Client: My target is a bacterial gamma-glutamylcyclotransferase, and the site features a loop arginine that several residues of my antibody Fv reach at once.

The target: MNSLFVYGTLAPGERNAHIMDGMTGTWQKASVRGKKFIKGWGRSKLAPGFFPDPNGDLVKGLIFRSNDLPAHWQRLDDFEGADYQRVEIEAILDTGELITTFIYRAVPRT

The starting Fv: VH: QVQLQESGPGLVAPSQSLSITCTVSGFSLTSYQVNWVRQPPGKGLEWLGMIARWGYTVYNSALKSRLSISKDNSKSQVFLKMNSLHTDDTARYYCAREDPEDFDYWGQGTTVTVSS VL: DIVLTQSPASLSASVGETVTITCRASGNIDENLAWYQQKQGKSPQLLVYYAQYLEDGVPSRFSGSGSGTQYSLKINSLQPDDFGSYYCQHPGRLVTFGGGTKLEIK

Structure prediction before any mutation:
């Protein structure tokens, strides 16, 4: 699977967009079902986080598609760190079409 | 306990190069991005660039050809170099920690005067 | 590149007044806007992030608001310690600051 749904700072024009540099690909608007925390997550507790929930609200984002992703998954996993986990999710395109993509979900903390 | 401290030359002649060191404590440069910002006397803040945790750099578009940012993680130091100085480069130079996107801790800044 | 336009450039007010400073972005920044306070001779300090969230330790008389391209910082019941300069900032791929607003005692 050579796609990633982005709901935070990796998106084009956003603060950490430079992390996606070096990959050639396309961006497409999409949504996923769940809950997004605008802040309160990550090392500083100020980063956004997403929890999947098939009955949750639509959370807007972008899908990045690139054949370069397999060479970069480890680097992206390292960037996101222990507070996030790469999982598969069903995304909803603006057409209503459903596709499966990767996402960095927030890791629950006890 | 988070601290950043800039150290620079004070006075520099035009056409020469500027080198400023930002020494940090209370956090690791492998965990946080560091940004450089300057402020000319009586004027506003101008972002210069940043160095990411893995050493990737992004620069202000207007200054990119004259700027270089680097770091030494083991010495907890970030370096700013600016070439081909003009009198317009006279400013107070700050380094700041980024977390996660906002500059939460700033150094006191160091004043650099570019004059003949 | 996003350009931030602050207004007013300067503002005089008395202790106890309520003031509002505005910041207009050249494109939609989706509330990713911060406000910094800089007192004379001091380094900037973060007040507000993501348009509306107060940094820890910031008095509740400060509030941020806005969406899209239009943002505001409101200071209720001005105190003597509130006088200084205020800057909006968008931390995009390239970081942009507004031109600043100098808040002076009347």
């Amino acid at each position: 699977m050579n796609s990633l749904f982005v709901y935070g700072t990796l998106a084009p024009g956003e603060r950490n967009a430079h992390i996606m540099d070096g990959m050639t690909g396309t961006w497409q608007k999409a949504s996923v079902r769940g809950k997004k925390f605008i802040k309160g997550w990550g090392r500083s507790k100020l980063a956004p986080g997403f929890f999947p929930d098939p009955n949750g609200d639509l959370v807007k984002g972008l899908i990045f598609r690139s054949n370069d992703l397999p060479a970069h998954w480890q680097r992206l996993d390292d960037f996101e760190g222990a507070d996030y986990q790469r999982v598969e999710i069903e995304a909803i395109l603006d057409t209503g079409e459903l596709i499966t993509t990767f996402i960095y979900r927030a890791v629950p903390r006890t | 306990q988070v601290q950043l401290q800039e150290s620079g030359p004070g006075l520099v002649a035009p056409s020469q190069s500027l080198s400023i060191t930002c020494t940090v404590s209370g956090f690791s440069l492998t965990s946080y991005q560091v940004n450089w910002v300057r402020q000319p006397p009586g004027k506003g803040l101008e972002w210069l660039g940043m160095i990411a945790r893995w050493g990737y750099t992004v620069y202000n578009s207007a200054l990119k050809s004259r700027l270089s940012i680097s770091k030494d993680n083991s010495k907890s130091q970030v370096f700013l170099k600016m070439n081909s100085l003009h009198t317009d480069d006279t400013a107070r130079y700050y380094c700041a920690r980024e977390d996660p996107e906002d500059f939460d801790y700033w150094g006191q800044g160091t004043t650099v005067t570019v004059s003949s | 590149d996003i350009v931030l336009t602050q207004s007013p450039a300067s503002l005089s007010a008395s202790v106890g007044e309520t003031v509002t400073i505005t910041c207009r972005a050249s494109g939609n920044i989706d509330e990713n806007l911060a406000w910094y306070q800089q007192k004379q001779g001091k380094s900037p300090q973060l007040l507000v992030y993501y348009a509306q969230y107060l940094e820890d330790g910031v008095p509740s008389r400060f509030s941020g608001s806005g969406s899209g391209t239009q943002y505001s910082l409101k200071i209720n019941s001005l105190q003597p310690d509130d006088f200084g300069s205020y800057y909006c900032q968008h931390p995009g791929r390239l970081v942009t600051f507004g031109g600043g607003t100098k808040l002076e005692i009347k």

Consultant: That is R15. Target residues go unprefixed, H: and L: mark the heavy and light chains, and numbering is sequential along each chain. Every structure and outcome here is a computed prediction, with no lab measurement behind it.

Client: H:S31 hydrogen-bonds to R43 through its backbone, H:D99 bonds to S44, and L:V95 rests against R15. Could H:S31Y, H:D99S and L:V95Q together cost the binder some grip?

Consultant: Yes, the predicted grip loosens. No reliable pose emerges, so the responsible swap is unclear.

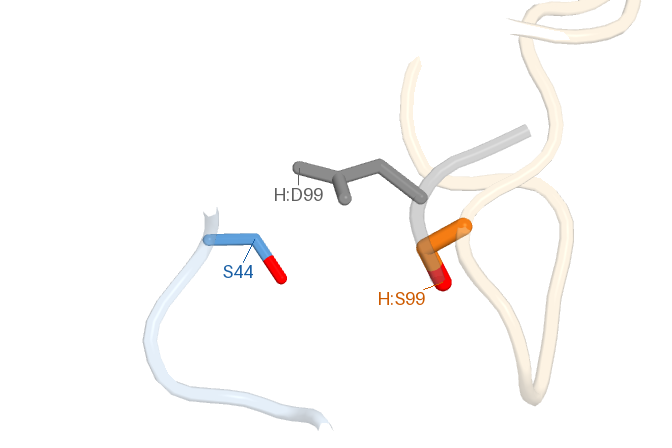
H:D99S near S44, overlaid on the starting pose, with the old side chain gray, the new one orange and target residues blue. Throughout, dashed lines are the polar contacts of just the one model drawn; the discussion ignores those that don't recur across predictions.

Client: H:P100, in CDR-H3, lies against L46 and A47. What does H:P100A do to complex formation?

Consultant: It is predicted to be favoured, making this the baseline. Alanine touches K45 instead, while H:R53 leaves both F79 and the like-charged R43. Removing proline's rigid ring may let the loop settle and ease that repulsion.

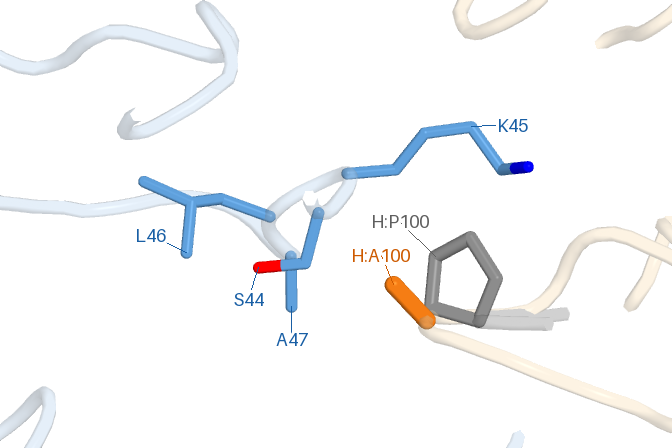
H:P100A beside S44, K45, L46 and A47.

Client: H:Y56 touches H18 and bonds to D21, H:E101 touches T9 and R15, and L:R93 holds G13, E14 and R15 through backbone bonds. Does a variant with H:Y56H, H:E101Q and L:R93A retain less affinity than the baseline?

Consultant: No, it is predicted to hold more, and all three carry forward. Histidine keeps H18, glutamine keeps T9 and R15, and alanine keeps the G13 and R15 bonds, which need no long side chain. The D21 and E14 bonds are absent here but reappear in later baseline models. No single swap can take the credit.

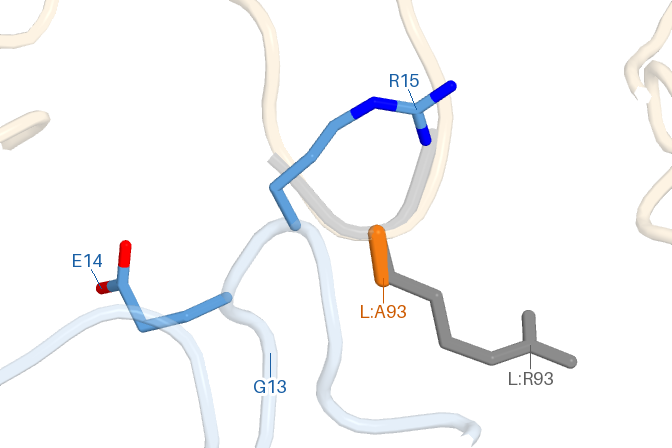
L:R93A beside G13, E14 and R15.

Client: The framework residue L:Y49 only grazes K39. Is L:Y49M likely to make the binder stickier?

Consultant: Yes, it is predicted to be stickier and becomes the baseline. Methionine meets L46, as L:Y53 now does too, though H:Q101 loses T9. A flexible, nonpolar chain probably fits this leucine better.

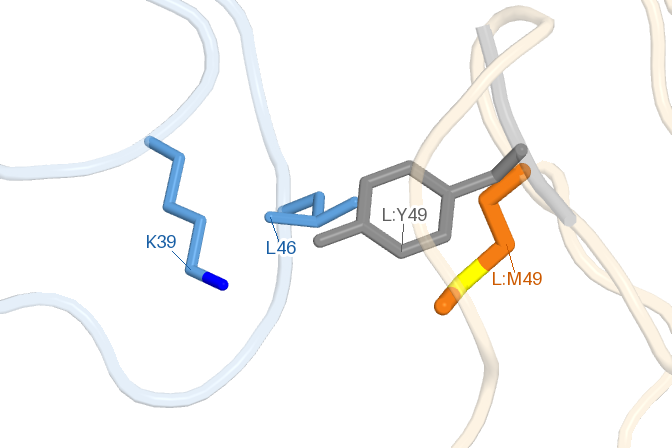
L:Y49M with K39 and L46.

Client: H:V58 touches H18, H:D102 has no lasting contact, and L:V95 touches R15. Is binding impaired by H:V58S, H:D102S and L:V95T?

Consultant: Yes, heavily, in the prediction. Threonine bonds to R15, but neither serine engages the target, H:Q33 loses H18, and H:M50 loses both R15 and H18. The new bond seemingly cannot replace that nonpolar cover.

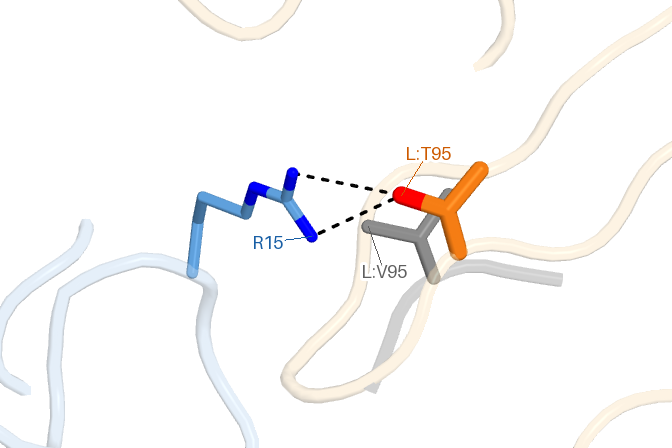
L:V95T next to R15.

Client: H:M50 spans R15 and H18, H:D99 leans on K45, and H:Q101 on R15. Do H:M50W, H:D99N and H:Q101R cost us anything in binding?

Consultant: Yes, much of the predicted binding is lost, and the complex has no dependable arrangement. Tryptophan could crowd R15 and arginine could repel it, but neither is tested alone.

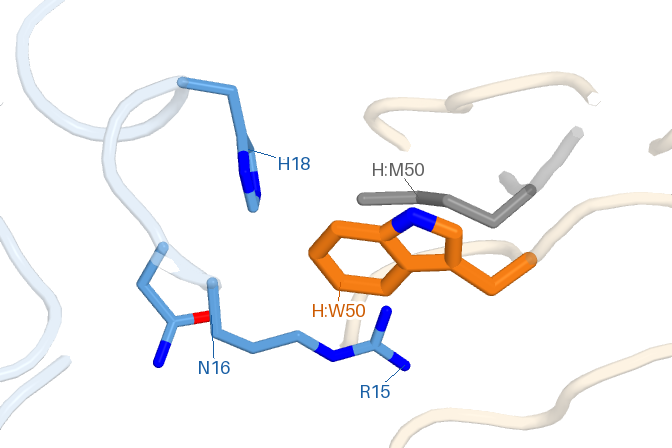
H:M50W with R15, N16 and H18.

Client: H:Q33, in CDR-H1, hydrogen-bonds to H18. Could H:Q33Y loosen the grip?

Consultant: No, the modelled grip stays about as before, and the baseline keeps glutamine. Tyrosine bonds to N16 and H18 and lies against H18, but H:H56 loses D21 and L:V95 loses R15. The gains and losses appear to cancel.

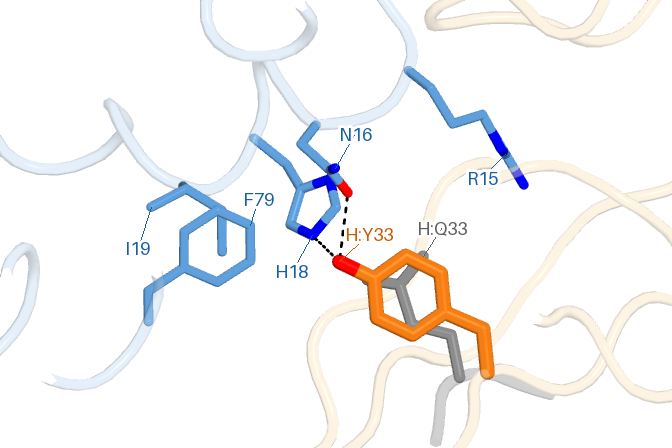
H:Q33Y among R15, N16, H18, I19 and F79.

Client: L:P91, in CDR-L3, just brushes R15. What do you expect of L:P91V for complex formation?

Consultant: It is predicted to be disfavoured. Valine contacts R15 more fully and H:R53 gains F79, but H:Q33 and H:M50 lose H18, and H:H56 loses D21. Proline may shape the loop so that the heavy chain sits well.

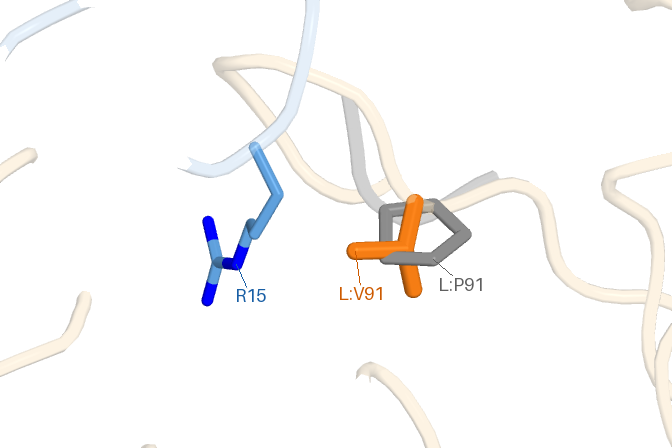
L:P91V beside R15.

Client: H:R53, in CDR-H2, makes only glancing contact with F79. Does the H:R53H variant retain less affinity?

Consultant: Yes, far less by prediction. Histidine settles against F79, while H:W54 loses it, H:D99 loses K45 and L:Y50 loses L46. New bonds form to N16 and H18, so contacts alone hardly explain a drop this large.

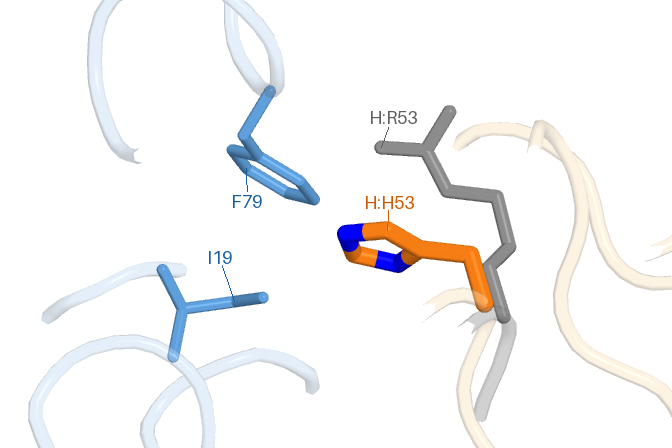
H:R53H with I19 and F79.

Client: H:R53 skims F79, H:V58 touches H18, and L:P91 skims R15. Are H:R53T, H:V58A and L:P91A likely to make the binder stickier?

Consultant: No, it is expected to be much less sticky. With no trustworthy pose, the contacts offer no explanation.

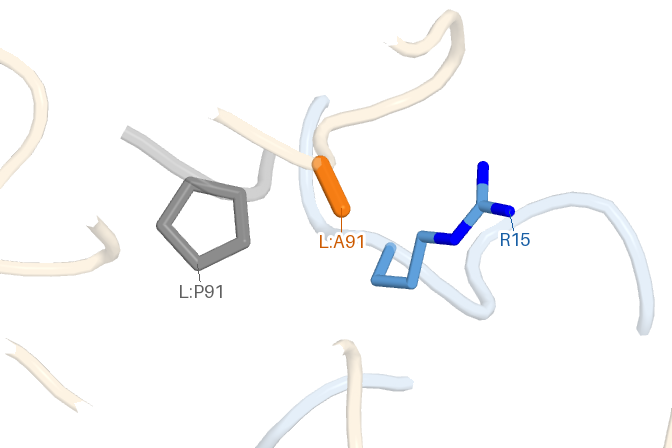
L:P91A next to R15.

Client: L:Y53, in CDR-L2, lies across K39 and L46. Is binding impaired by L:Y53D?

Consultant: Yes, predicted binding is badly impaired. Aspartate forms a salt bridge with K39, but both this position and L:Y50 lose L46. An exposed salt bridge competes with water and probably repays little of the lost hydrophobic contact.

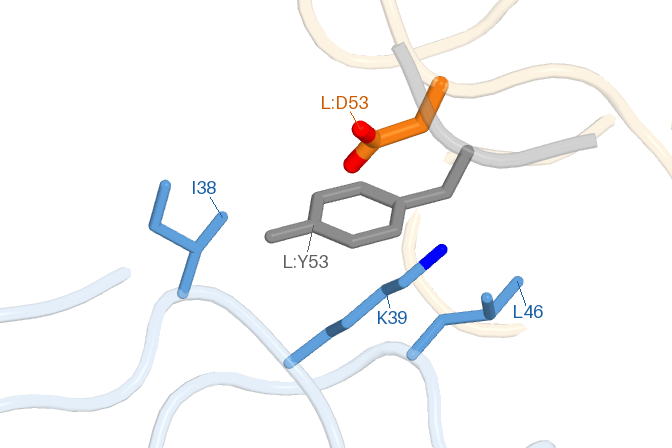
L:Y53D with I38, K39 and L46.

Client: The backbone of L:G92 hydrogen-bonds to R15. Does L:G92W cost us any binding?

Consultant: Yes, the computed loss is large, and the binder finds no convincing placement. Glycine allows a close approach and unusual backbone angles, either of which tryptophan may deny.

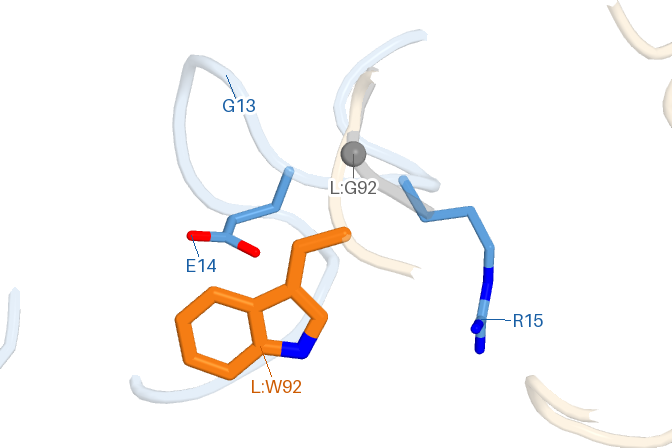
L:G92W beside G13, E14 and R15.

Client: In the baseline, H:H56 touches H18 and bonds to D21. Could H:H56F cost some grip?

Consultant: Yes, the predicted grip loosens sharply. Phenylalanine still meets H18 but has no polar group for D21. Tyrosine and histidine can both donate a hydrogen bond, which suggests that a ring alone is insufficient.

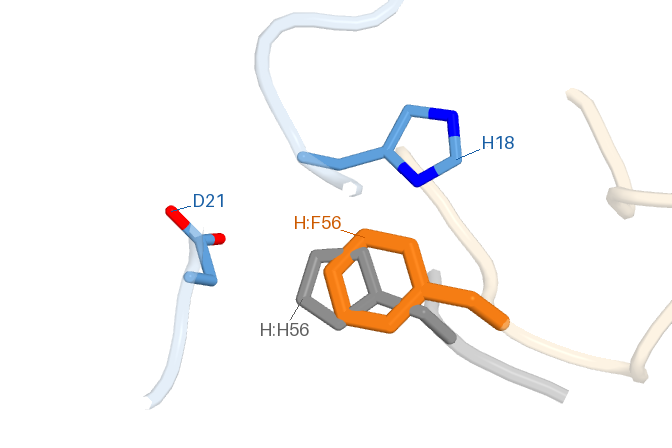
H:H56F with H18 and D21.

Client: H:M50 covers R15 and H18, L:Y53 covers K39 and L46, and L:A93 makes backbone bonds to G13, E14 and R15. How do H:M50L, L:Y53H and L:A93I affect complex formation?

Consultant: It is predicted to be strongly disfavoured, with no credible pose. Branched side chains might fit poorly around R15, but the three effects cannot be separated.

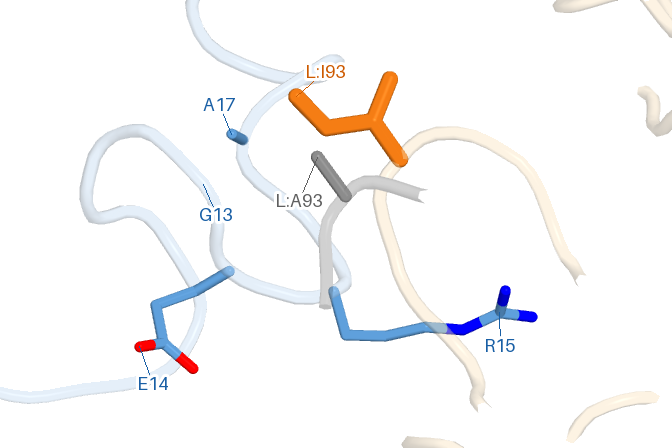
L:A93I with G13, E14, R15 and A17.

Client: H:M50 meets R15 and H18, H:V58 meets H18, and L:Y50 meets I38 and L46. Does a variant with H:M50P, H:V58T and L:Y50W retain less affinity?

Consultant: Yes, it is predicted to retain less. Tryptophan keeps both partners, adds P48 and bonds to the L46 backbone. However, proline scarcely reaches R15, neither heavy-chain replacement holds H18, and H:H56 loses D21. Those losses may mask any benefit from tryptophan.

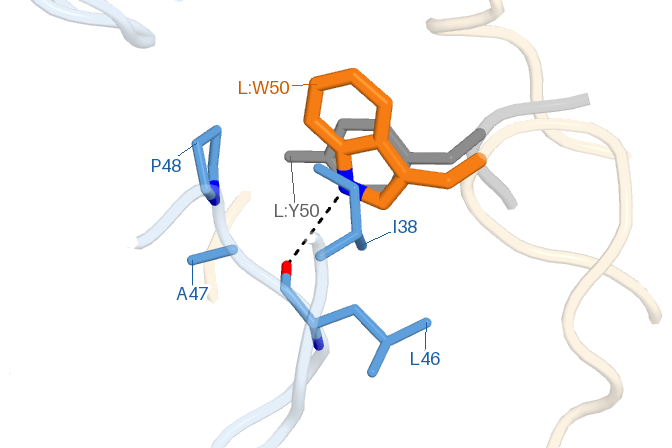
L:Y50W with I38, L46, A47 and P48.

Client: With L:Y50 resting on I38 and L46, is L:Y50D alone likely to make the binder stickier?

Consultant: No, it is predicted to be far less sticky. Aspartate keeps I38 and forms a salt bridge with K39, but it and L:Y53 both lose L46. As with L:Y53D, this patch seems to value nonpolar cover over charge pairing.

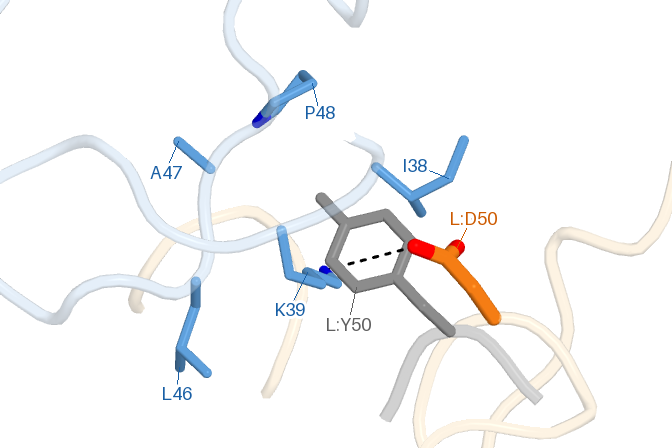
L:Y50D with I38, K39, L46, A47 and P48.

Client: H:E98, in CDR-H3, lies against R15 and forms a salt bridge with it. Is binding impaired by H:E98L?

Consultant: Yes, severely in the prediction, and no well-defined complex remains. Leucine cannot pair with the arginine's charge, which probably matters more here because the binder surrounds R15.

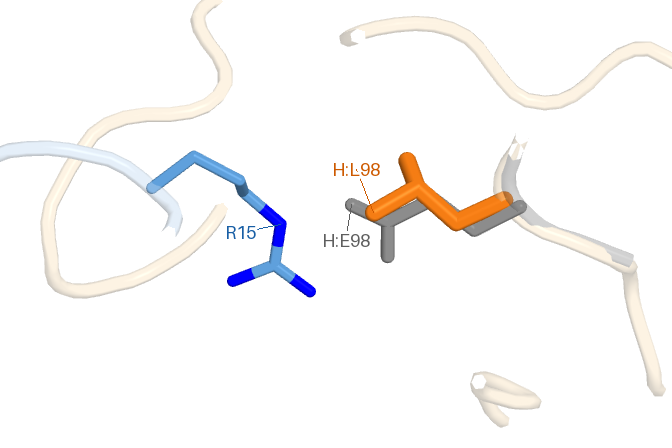
H:E98L near R15, overlaid on the baseline's pose.

Client: Which design comes out best overall?

Consultant: The baseline carrying H:Y56H, H:P100A, H:E101Q, L:Y49M and L:R93A. It is predicted to bind far better than the start, with moderate confidence in its interface.

Its sequence: VH: QVQLQESGPGLVAPSQSLSITCTVSGFSLTSYQVNWVRQPPGKGLEWLGMIARWGHTVYNSALKSRLSISKDNSKSQVFLKMNSLHTDDTARYYCAREDAQDFDYWGQGTTVTVSS VL: DIVLTQSPASLSASVGETVTITCRASGNIDENLAWYQQKQGKSPQLLVMYAQYLEDGVPSRFSGSGSGTQYSLKINSLQPDDFGSYYCQHPGALVTFGGGTKLEIK

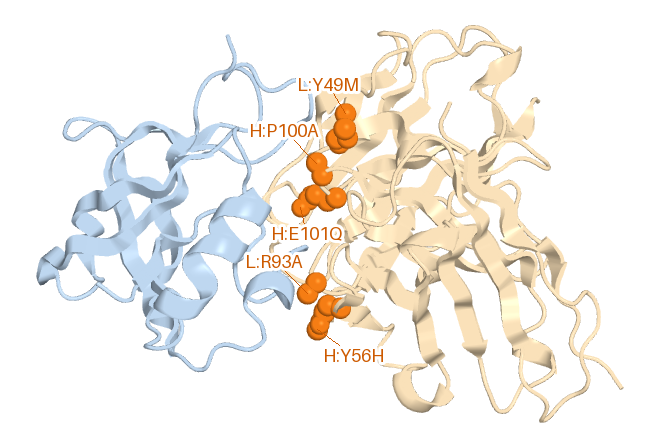
The whole final complex, target pale blue and binder pale orange, with side chains that differ from the start as orange spheres.

Client: So what does this target want from a binder?

Consultant: The predictions favour enclosing R15, with an acid at H:E98, a hydrogen bond from H:N35, and close contact from H:M50, H:Q101 and L:V95. They favour proline at L:P91 and glycine at L:G92, while alanine suffices at L:A93, where the backbone does the bonding.

Around H18, they favour nonpolar cover from H:M50 and H:V58, a hydrogen-bonding residue at H:Q33, and a polar ring at H:H56 that reaches D21. H:W54 covers I19 and F79, and its neighbour H:R53 fares better than its replacements. The I38 and L46 patch suits hydrophobic or aromatic side chains at L:M49, L:Y50 and L:Y53, and alanine beats proline nearby at H:A100.

The models argue against bulk at L:G92, removing the charge of H:E98, a wholly nonpolar ring at H:H56, and trading contact with L46 for a salt bridge to K39.